The target is large ribosomal subunit protein uL18.

Target sequence: MKSNDIKKKRRLRRKLSVRKEISGTPDKPRMTVTKSLKHIYAQIIDDEQGKTLAFASTLNKDVAEKVTPKTKKIEKSKLVGAAIAKAAIEKNIKKVAFDRNGYLYHGRIKALADAARENGLEF

Starting antibody Fv, with each chain numbered sequentially: VH: EVQLVESGGGLVQPGGSLRLSCAASGFIFRVPFMNWVRQAPGKGLEWVGQIKMKFHEYTTHYAESVKGRFTISRDDSKNSLYLQMNSLKTEDTAVYYCARSEPHIPRLTYWGQGTTVTVSS VL: DIVMTQTPLSLSVTPGQPASISCKSSQSLVDDKGLRYLNWVLQKPGQSPQRLIYEVSKRYSGVPDRFSGSGSGTDFTLKISRVEAEDVGVYYCMQALKLLTFGQGTKLEIK

Folding the sequences together gives this model.
């Protein structure tokens, strides 16, 4: 077995181990975020059941009706963070494993996460 | 409980058209990506296509074998998925399943019971 | 397109004996985050397909632990440690890295 093959195998094992740590379970589901130029959503996932437990986005009516032409993207992200936290708590979900979906933890992602914590999610 | 119920199957002549429906319940329908999968008699499973959610502007993708002839749509207000099939061929004869996938869960998580389409002279 | 090749296409097993099904993909099913996009689906006689295993080796809730999956980026195996009568059906591997593609299926029968 070549040295490069061993290194590739070890790296893959490490990647799978990290992914395992943030995998969602019924007791600690995975919260992930996705953003586009104009919009952002958060989703809480039970990976073992293959189900979305809660979802909130800037396109949801309850978020969109709080938005004005002056509302900045950061503020929209905070609204989504509050909305996902409220939806989760209505379903007795308090603890989540946060999955940044490859985004850096700043800006709109941080704003969403901070608002979710302020509204009762633990992560 | 997640339920997916397909309907609209039947006997159609080659060159004809047919529209399938999938009624969904037990989950927030507007969030999942929805898929059609088919199975010809005595054959294996074949993915037909997918439609994404509103956040992704309902983008669709199709298997090459049906591209240009089949159109997937959804109506989130009615919890319904549709498959419009045009220019049908005998090789389109199959049981058609709707199946759910979730954003960030890259797999088919729940399946319907299927509806049968027969394309024959 | 990613091609999925299963072997064998048919398998006849005495109850209580092990079974092994191979699935090979034409491309690696591992993304840059280390996620592995190989799943197993079971279709019992007269039934619609049902989920079995995701991410190569993870069982869905309710799937017996006699089912196990393993594999690399292109070579995957589903094993049943002791086959039971209710395991009869057609097993499909499925990739979900680039759209969705099924293997040809492996029909499991009891001798």
């Amino acid at each position: 077995m070549k040295s490069n093959d061993i290194k590739k195998k070890r790296r893959l094992r490490r990647k799978l181990s990290v992914r395992k740590e943030i995998s969602g379970t019924p007791d600690k589901p995975r919260m992930t975020v996705t953003k586009s130029l104009k919009h952002i959503y958060a989703q809480i996932i039970d990976d073992e059941q293959g189900k979305t437990l809660a979802f909130a986005s800037t396109l949801n009516k309850d978020v969109a009706e709080k938005v004005t032409p002056k509302t900045k993207k950061i503020e929209k992200s905070k609204l989504v963070g509050a909305a996902i936290a409220k939806a989760a708590i209505e379903k007795n979900i308090k603890k989540v494993a946060f999955d940044r979906n490859g985004y850096l933890y700043h800006g709109r992602i941080k704003a969403l996460a901070d608002a979710a914590r302020e509204n009762g999610l633990e992560f | 409980e997640v339920q997916l119920v397909e309907s609209g199957g039947g006997l159609v002549q080659p060159g004809g058209s047919l529209r399938l429906s999938c009624a969904a319940s037990g989950f927030i329908f507007r969030v999942p990506f929805m898929n059609w999968v088919r199975q010809a008699p005595g054959k294996g499973l074949e993915w037909v296509g997918q439609i994404k959610m509103k956040f992704h502007e309902y983008t669709t993708h199709y298997a090459e074998s049906v591209k240009g002839r089949f159109t997937i749509s959804r109506d989130d207000s009615k919890n319904s998925l549709y498959l419009q099939m045009n220019s049908l061929k005998t090789e389109d004869t199959a049981v058609y399943y709707c199946a759910r996938s979730e954003p960030h869960i890259p797999r088919l998580t729940y399946w319907g019971q299927g509806t049968t389409v027969t394309v024959s002279s | 397109d990613i091609v999925m090749t299963q072997t064998p296409l048919s398998l006849s097993v005495t109850p209580g004996q092990p079974a092994s099904i191979s699935c090979k993909s034409s491309q690696s099913l591992v993304d840059d985050k280390g996620l592995r996009y190989l799943n197993w689906v079971l279709q019992k006689p007269g039934q619609s397909p049902q989920r079995l295993i995701y991410e190569v080796s993870k069982r869905y809730s309710g799937v017996p632990d006699r089912f196990s999956g393993s594999g690399s980026g292109t070579d995957f195996t589903l094993k049943i440690s002791r086959v039971e009568a209710e395991d009869v059906g057609v097993y499909y591997c499925m990739q979900a890295l680039k759209l969705l593609t099924f293997g040809q299926g492996t029909k499991l029968e009891i001798k």

Every structure and outcome here comes from computational prediction, and none from an experiment.

## Mutant 1

VH methionine 53 to phenylalanine, VH isoleucine 105 to glutamine, VL lysine 33 to histidine and VL glycine 34 to tyrosine are together predicted to weaken binding greatly. In the starting design, VH Met53 lies against target Tyr41 and Phe55, VH Ile105 covers target Ile45 and Gly50, and VL Lys33 hydrogen-bonds to target Asn101. A polar glutamine may suit the Ile45 patch poorly, but the mutant cannot be placed reliably. The start remains the working design.

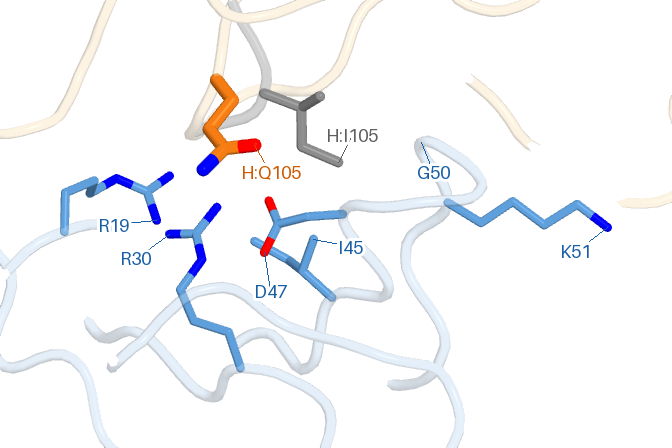
VH isoleucine 105 (gray) to glutamine (orange) is overlaid on the earlier pose, with target residues including Ile45, Gly50 and Lys51 in blue. Here and below, any dashes link polar atoms that lie close in one sampled model; the text counts only contacts that most of the models share.

## Mutant 2

With VH threonine 109 to phenylalanine, VL aspartate 31 to asparagine and VL glycine 34 to leucine, computed binding goes down sharply. VH Thr109 originally rests on target Gly50, and both VL residues graze target Lys15. The larger side chains may crowd these sites, although no dependable pose emerges to show it.

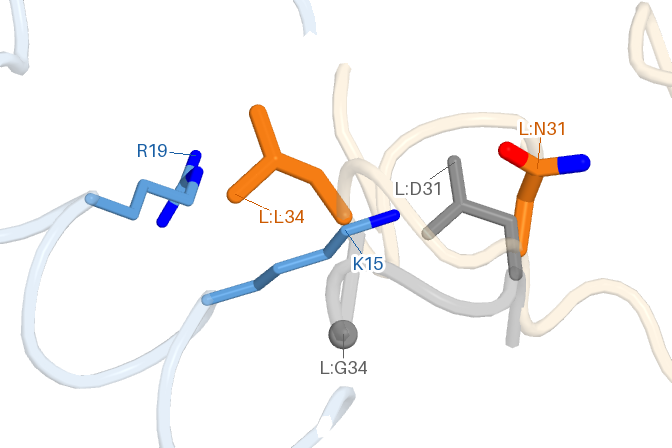
VL glycine 34 to leucine and aspartate 31 to asparagine appear with target Lys15 and Arg19.

## Mutant 3

VL arginine 36 to leucine is computed to be favorable and enters the working design. Neither side chain contacts the target steadily, but neighboring VL Tyr37 now meets target Leu16. The benefit is probably indirect, perhaps through a change in how the loop settles.

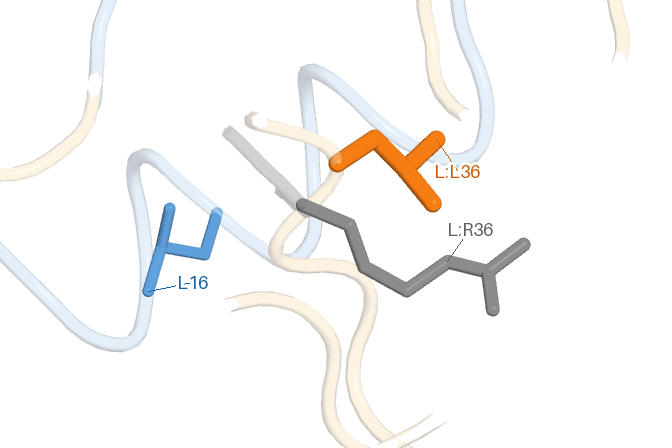
VL arginine 36 to leucine is shown with target Leu16.

## Mutant 4

After VH lysine 54 to glutamate, serine 101 to threonine and histidine 104 to asparagine, predicted affinity is higher, and all three are carried forward. VH Asn104 keeps the contacts with target Arg30, Thr32 and Thr34, while trading target Tyr41 for hydrogen bonds to Gln43 and Asn101. Its compact amide, both donor and acceptor, plausibly suits this polar site. VH Glu54 also sits more closely on target Leu59, whereas VH Thr101 has no steady partner. The credit cannot be divided among them.

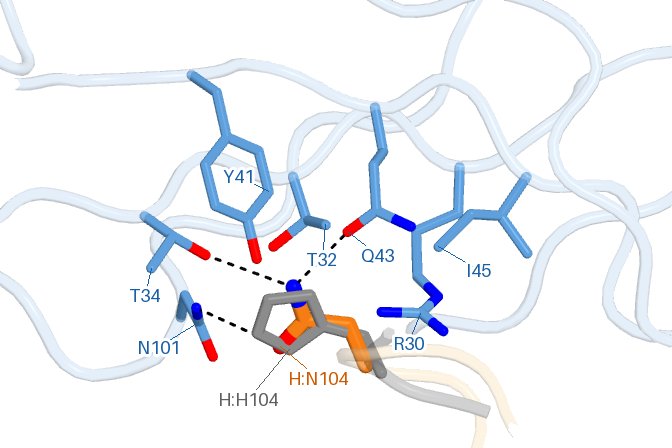
VH histidine 104 to asparagine is shown among target Thr34, Tyr41, Gln43 and Asn101.

## Mutant 5

Combining VH asparagine 104 to histidine, VH threonine 109 to phenylalanine and VL aspartate 32 to glutamate is computed to be strongly unfavorable. The substitutions replace the amide bonded to target Thr34, Gln43 and Asn101 and the small residue on target Gly50, and the pose becomes uncertain. Since the starting design accommodates VH His104, suspicion falls on VH Phe109, shared with mutant 2.

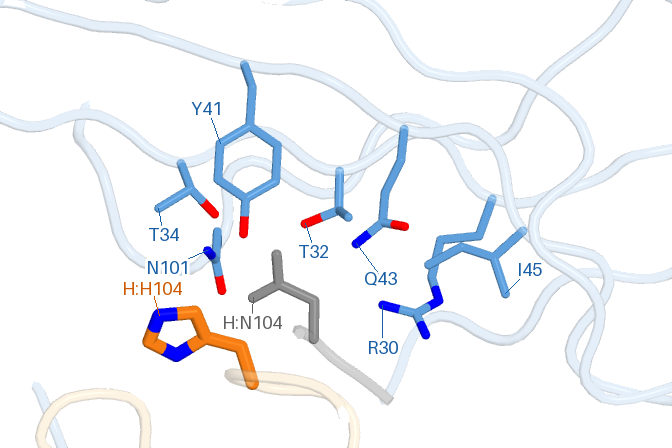
VH asparagine 104 to histidine appears with target Thr34, Gln43 and Asn101.

## Mutant 6

VH glutamate 102 to asparagine and isoleucine 105 to valine give a much lower predicted affinity. VH Asn102 hydrogen-bonds to target Gln43 and Thr52 but lacks glutamate's bond to the Thr52 backbone, while the shorter valine no longer reaches target Lys51. Other hydrogen bonds, to target Asn101 and Gln49, also disappear, suggesting that CDR-H3 loosens more widely.

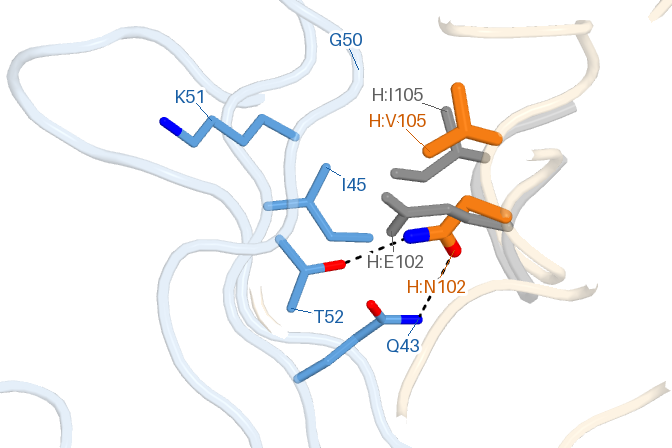
VH isoleucine 105 to valine and glutamate 102 to asparagine are drawn with target Gln43, Ile45, Lys51 and Thr52.

## Mutant 7

VH arginine 30 to tyrosine with VL leucine 35 to lysine leaves computed binding essentially unchanged, and neither is kept. The tyrosine lies on target Phe55, where arginine only brushed target Asn60, and VL Lys58 gains a salt bridge to target Glu21. These gains may be offset by VL Lys35 approaching the positive target Arg30 and by lost contacts with target Lys51 and Ala54.

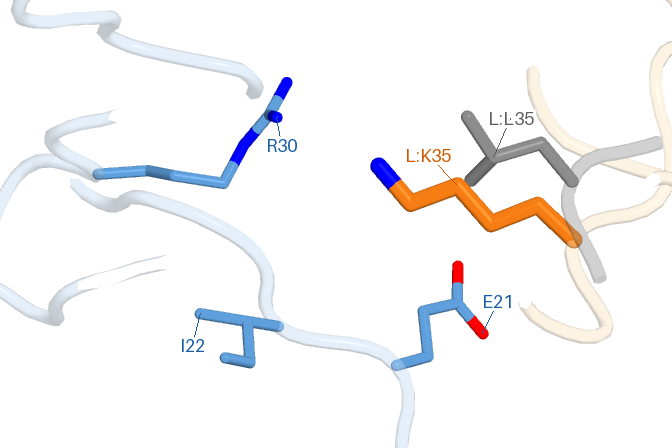
VL leucine 35 to lysine is shown with target Glu21, Ile22 and Arg30.

## Mutant 8

VH phenylalanine 27 to tyrosine and threonine 109 to valine are predicted to weaken binding markedly. VH residue 27 loses its faint touch on target Lys51, and valine only skims the target Gly50 that threonine rests against. Valine resembles threonine in size, so the missing hydroxyl may matter, though the tyrosine could also be responsible.

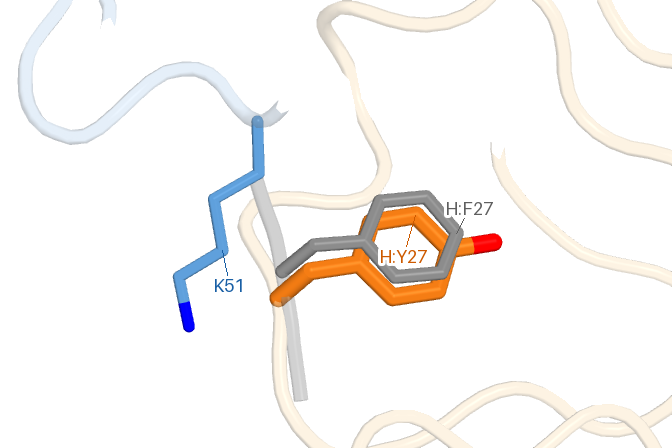
VH phenylalanine 27 to tyrosine appears with target Lys51.

## Mutant 9

With VH arginine 30 to glutamine, VH arginine 107 to tyrosine and VL tyrosine 60 to asparagine, computed binding goes down steeply. Of the replaced residues, only VH Arg107 makes a firm contact, a hydrogen bond to the backbone of target Asp47, and tyrosine offers nothing in its place. The pose shifts and bonds to target Gln43 and Thr52 break, consistent with an anchoring role for this arginine.

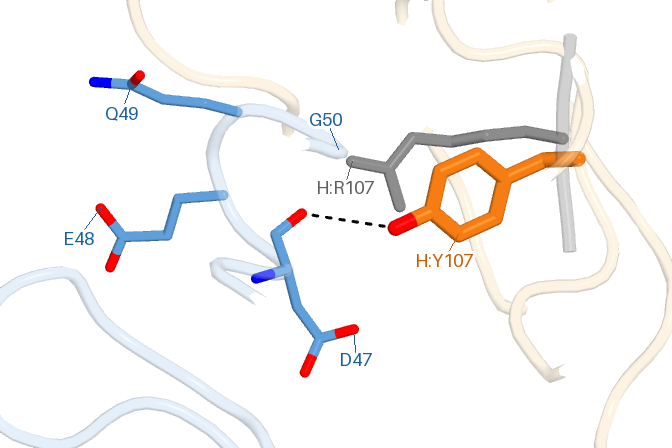
VH arginine 107 to tyrosine is drawn with target Asp47, Glu48, Gln49 and Gly50.

## Mutant 10

VH isoleucine 105 to tryptophan, VL aspartate 32 to tryptophan and VL glycine 34 to leucine are computed to be highly unfavorable. VH Trp105 leaves the target Ile45 patch for target Arg30, perhaps because it is too bulky, and the pose changes. The new VL side chains meet target Gly102 and Lys15, but CDR-H3 loses hydrogen bonds to target Gln43 and Thr52.

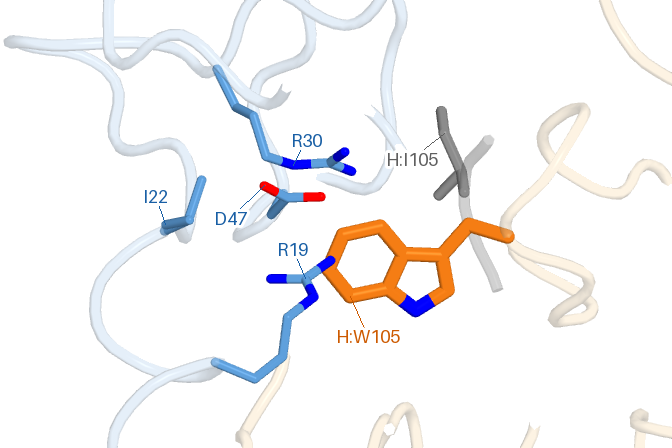
VH isoleucine 105 to tryptophan is shown with target Arg19, Ile22, Arg30 and Asp47, the earlier binder overlaid on the new pose.

## Mutant 11

VH histidine 56 to phenylalanine and VL lysine 33 to tyrosine are predicted to strengthen binding, and both join the working design. Phenylalanine settles against target Tyr41, which histidine hardly reaches, plausibly because a nonpolar ring better suits that aromatic surface. VL Tyr33 exchanges target Arg19 and Asn101 for packing and a hydrogen bond to the backbone of target Gly102. Either substitution could supply the gain.

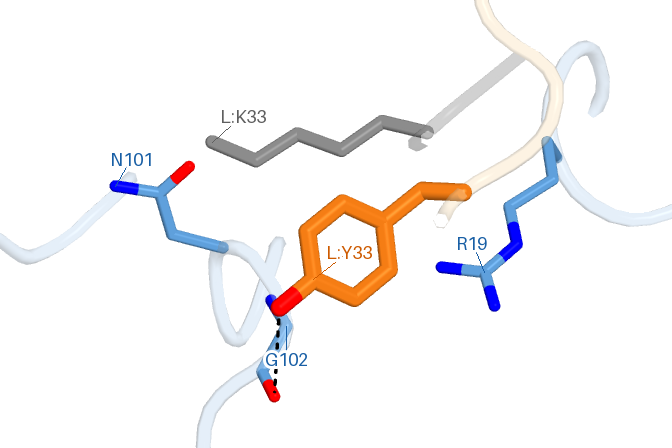
VL lysine 33 to tyrosine appears with target Arg19, Asn101 and Gly102.

## Mutant 12

With VH arginine 30 to tyrosine, VH isoleucine 105 to valine, VL tyrosine 33 to lysine and VL leucine 100 to tyrosine, computed binding goes up, and all four are kept. VH Tyr30 trades a hydrogen bond to target Asn60 for contact with target Phe55, and VH Val105 retains only target Ile45. VL Lys33 lies against target Arg13 despite their like charges, while VL Tyr100 has no steady partner.

These local changes explain little. The gain may come from new bonds elsewhere, including a salt bridge from VH Arg107 to target Asp47 and a hydrogen bond from VH Glu102 to the target Thr52 backbone.

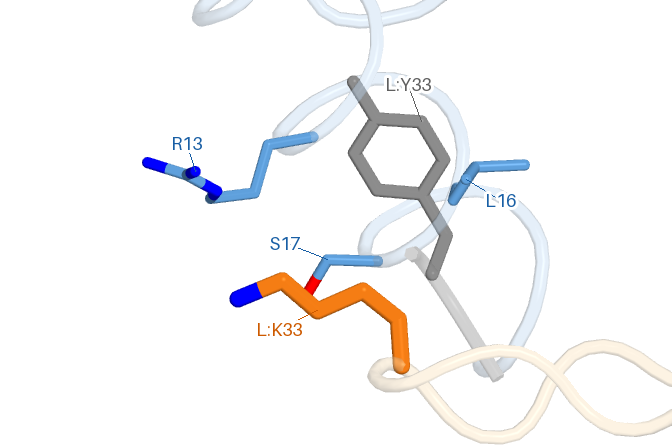
VL tyrosine 33 to lysine is shown with target Arg13, Leu16 and Ser17, the earlier binder overlaid on the new pose.

## Mutant 13

For VH arginine 107 to glutamine together with VL aspartate 31 to leucine, lysine 33 to tyrosine and tyrosine 60 to leucine, predicted affinity is far lower. The shorter, neutral glutamine loses both links to target Asp47, while VL residues 31 and 60 release target Leu16 and Gln49, respectively. VL Tyr33 finds new partners around target Pro26, apparently without compensating.

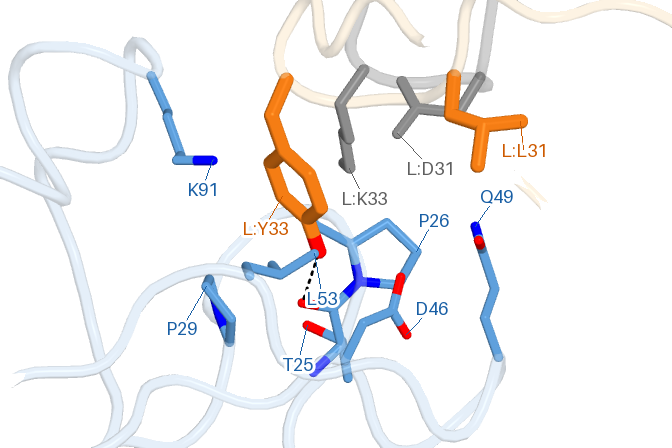
VL lysine 33 to tyrosine and aspartate 31 to leucine appear with target Thr25, Pro26 and Gln49, the earlier binder overlaid on the new pose.

## Mutant 14

VH tyrosine 30 to serine, glutamate 102 to asparagine, proline 103 to histidine and asparagine 104 to histidine are computed to be very unfavorable. Serine loses target Phe55, and VH Asn102 again misses the target Thr52 backbone. It does bond to target Gln43, but VH residues 103 and 104 both cease to. Extra packing by VH His104 on target Tyr41 and Ile45 seems a poor exchange.

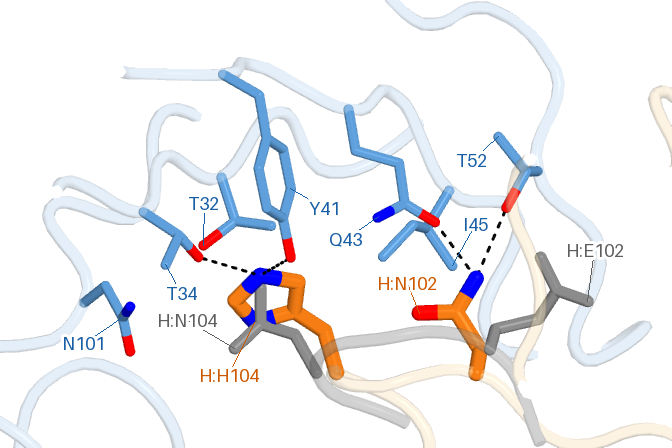
VH asparagine 104 to histidine and glutamate 102 to asparagine are drawn with target Thr34, Tyr41, Gln43 and Thr52.

## Mutant 15

VH valine 31 to isoleucine, asparagine 104 to histidine, arginine 107 to lysine and leucine 108 to phenylalanine are predicted to weaken binding severely. Although chemically modest, they simultaneously alter residues facing target Phe55, Gln43 and Asp47. No trustworthy arrangement of the complex results, so the cause is unresolved.

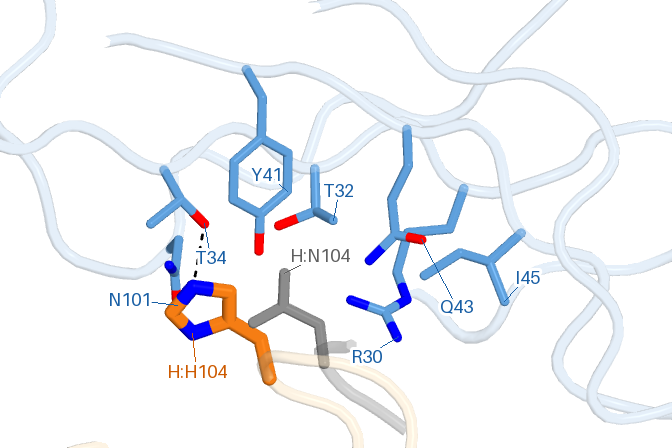
VH asparagine 104 to histidine is shown with target Arg30, Thr32, Thr34 and Gln43.

## Mutant 16

After VH tyrosine 30 to asparagine, glutamate 102 to tyrosine and proline 103 to methionine, plus VL tyrosine 60 to asparagine, computed binding goes down substantially. VH Met103 preserves the backbone bond to target Gln43, but VH Tyr102 merely leans on target Thr52, without glutamate's hydrogen bonds. The two asparagines give up aromatic packing on target Phe55 and Gln49, and the salt bridge to target Asp47 opens. Several losses probably add up.

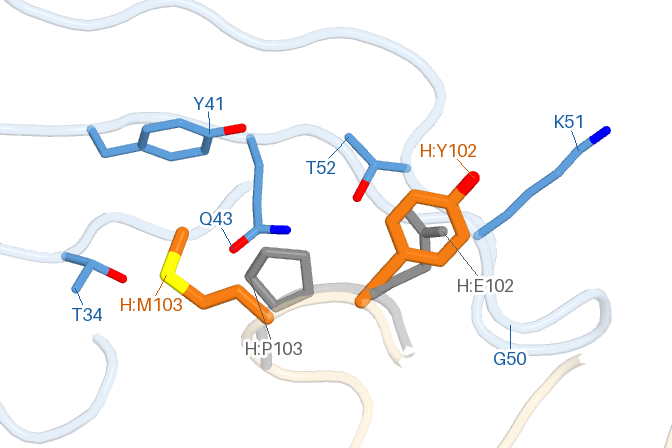
VH proline 103 to methionine and glutamate 102 to tyrosine appear with target Tyr41, Gln43, Lys51 and Thr52.

## Mutant 17

With VH proline 103 to tyrosine, VH asparagine 104 to leucine and VL tyrosine 60 to histidine, predicted affinity is much lower. Leucine cannot reproduce the amide's hydrogen bonds to target Thr34 and Gln43, although VH Tyr103 picks up Thr34. VL His60 leaves target Gln49, VH Phe56 leaves target Tyr41, and the salt bridge to target Asp47 is lost, suggesting a disturbance beyond the substituted sites.

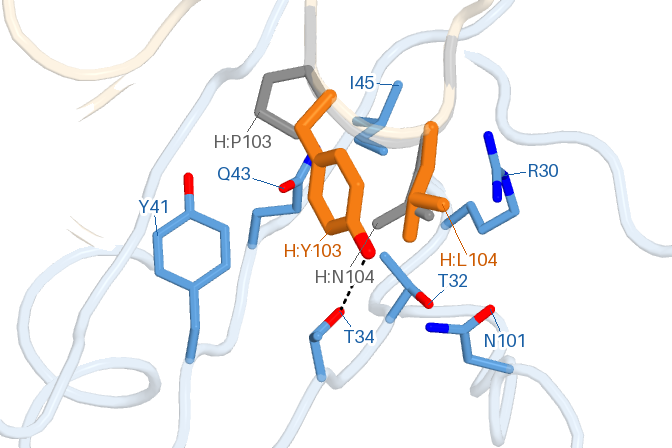
VH asparagine 104 to leucine and proline 103 to tyrosine are drawn with target Thr32, Thr34, Tyr41 and Gln43.

## What the target favors

Mutant 12 is the best design overall, with a confidently modelled interface and far higher predicted affinity than the start. It carries VH Tyr30, Glu54, Phe56, Thr101, Asn104 and Val105, with VL Leu36 and Tyr100. VL residue 33 is lysine again.

Final sequence: VH: EVQLVESGGGLVQPGGSLRLSCAASGFIFYVPFMNWVRQAPGKGLEWVGQIKMEFFEYTTHYAESVKGRFTISRDDSKNSLYLQMNSLKTEDTAVYYCARTEPNVPRLTYWGQGTTVTVSS VL: DIVMTQTPLSLSVTPGQPASISCKSSQSLVDDKGLLYLNWVLQKPGQSPQRLIYEVSKRYSGVPDRFSGSGSGTDFTLKISRVEAEDVGVYYCMQALKLYTFGQGTKLEIK

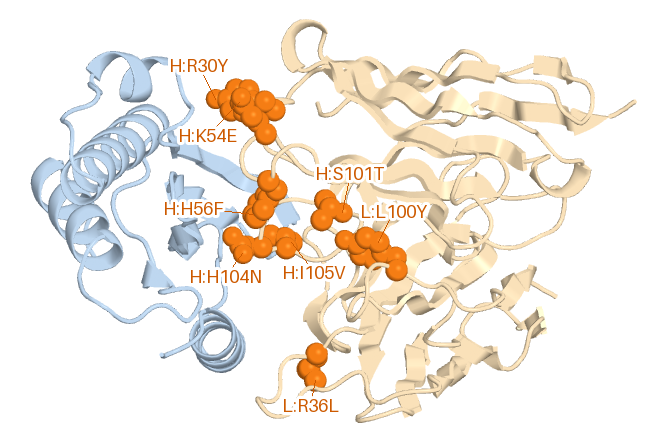
The final complex has the target in pale blue, the binder in pale orange and side chains that differ from the start as orange spheres.

The predictions favor a CDR-H3 of well-placed polar groups and compact packing residues. VH Glu102 bonds to target Thr52, VH Pro103 presents its backbone to target Gln43, and the VH Asn104 amide bridges target Thr34 and Gln43. VH Arg107 pairs with target Asp47, while VH Thr109 and Tyr110 bond to the target backbone at Gly50 and Gln49. Valine or isoleucine at VH 105 covers target Ile45.

They also favor nonpolar and aromatic side chains around target Tyr41 and Phe55, supplied by VH Tyr30, Val31, Met53 and Phe56 and by the extensively engaged, never substituted VH Phe55. VL residue 33 appears more permissive, since both lysine and tyrosine occur in improved designs.

The changes to avoid, on these predictions, are replacing VH Glu102, Pro103, Asn104, Arg107 or Thr109, and placing a bulky or polar residue at VH 105. Mutants that replace VL Tyr60 also fare poorly. Each warning rests on combined substitutions, but the pattern recurs: new packing does not restore computed binding when the CDR-H3 hydrogen bonds are broken.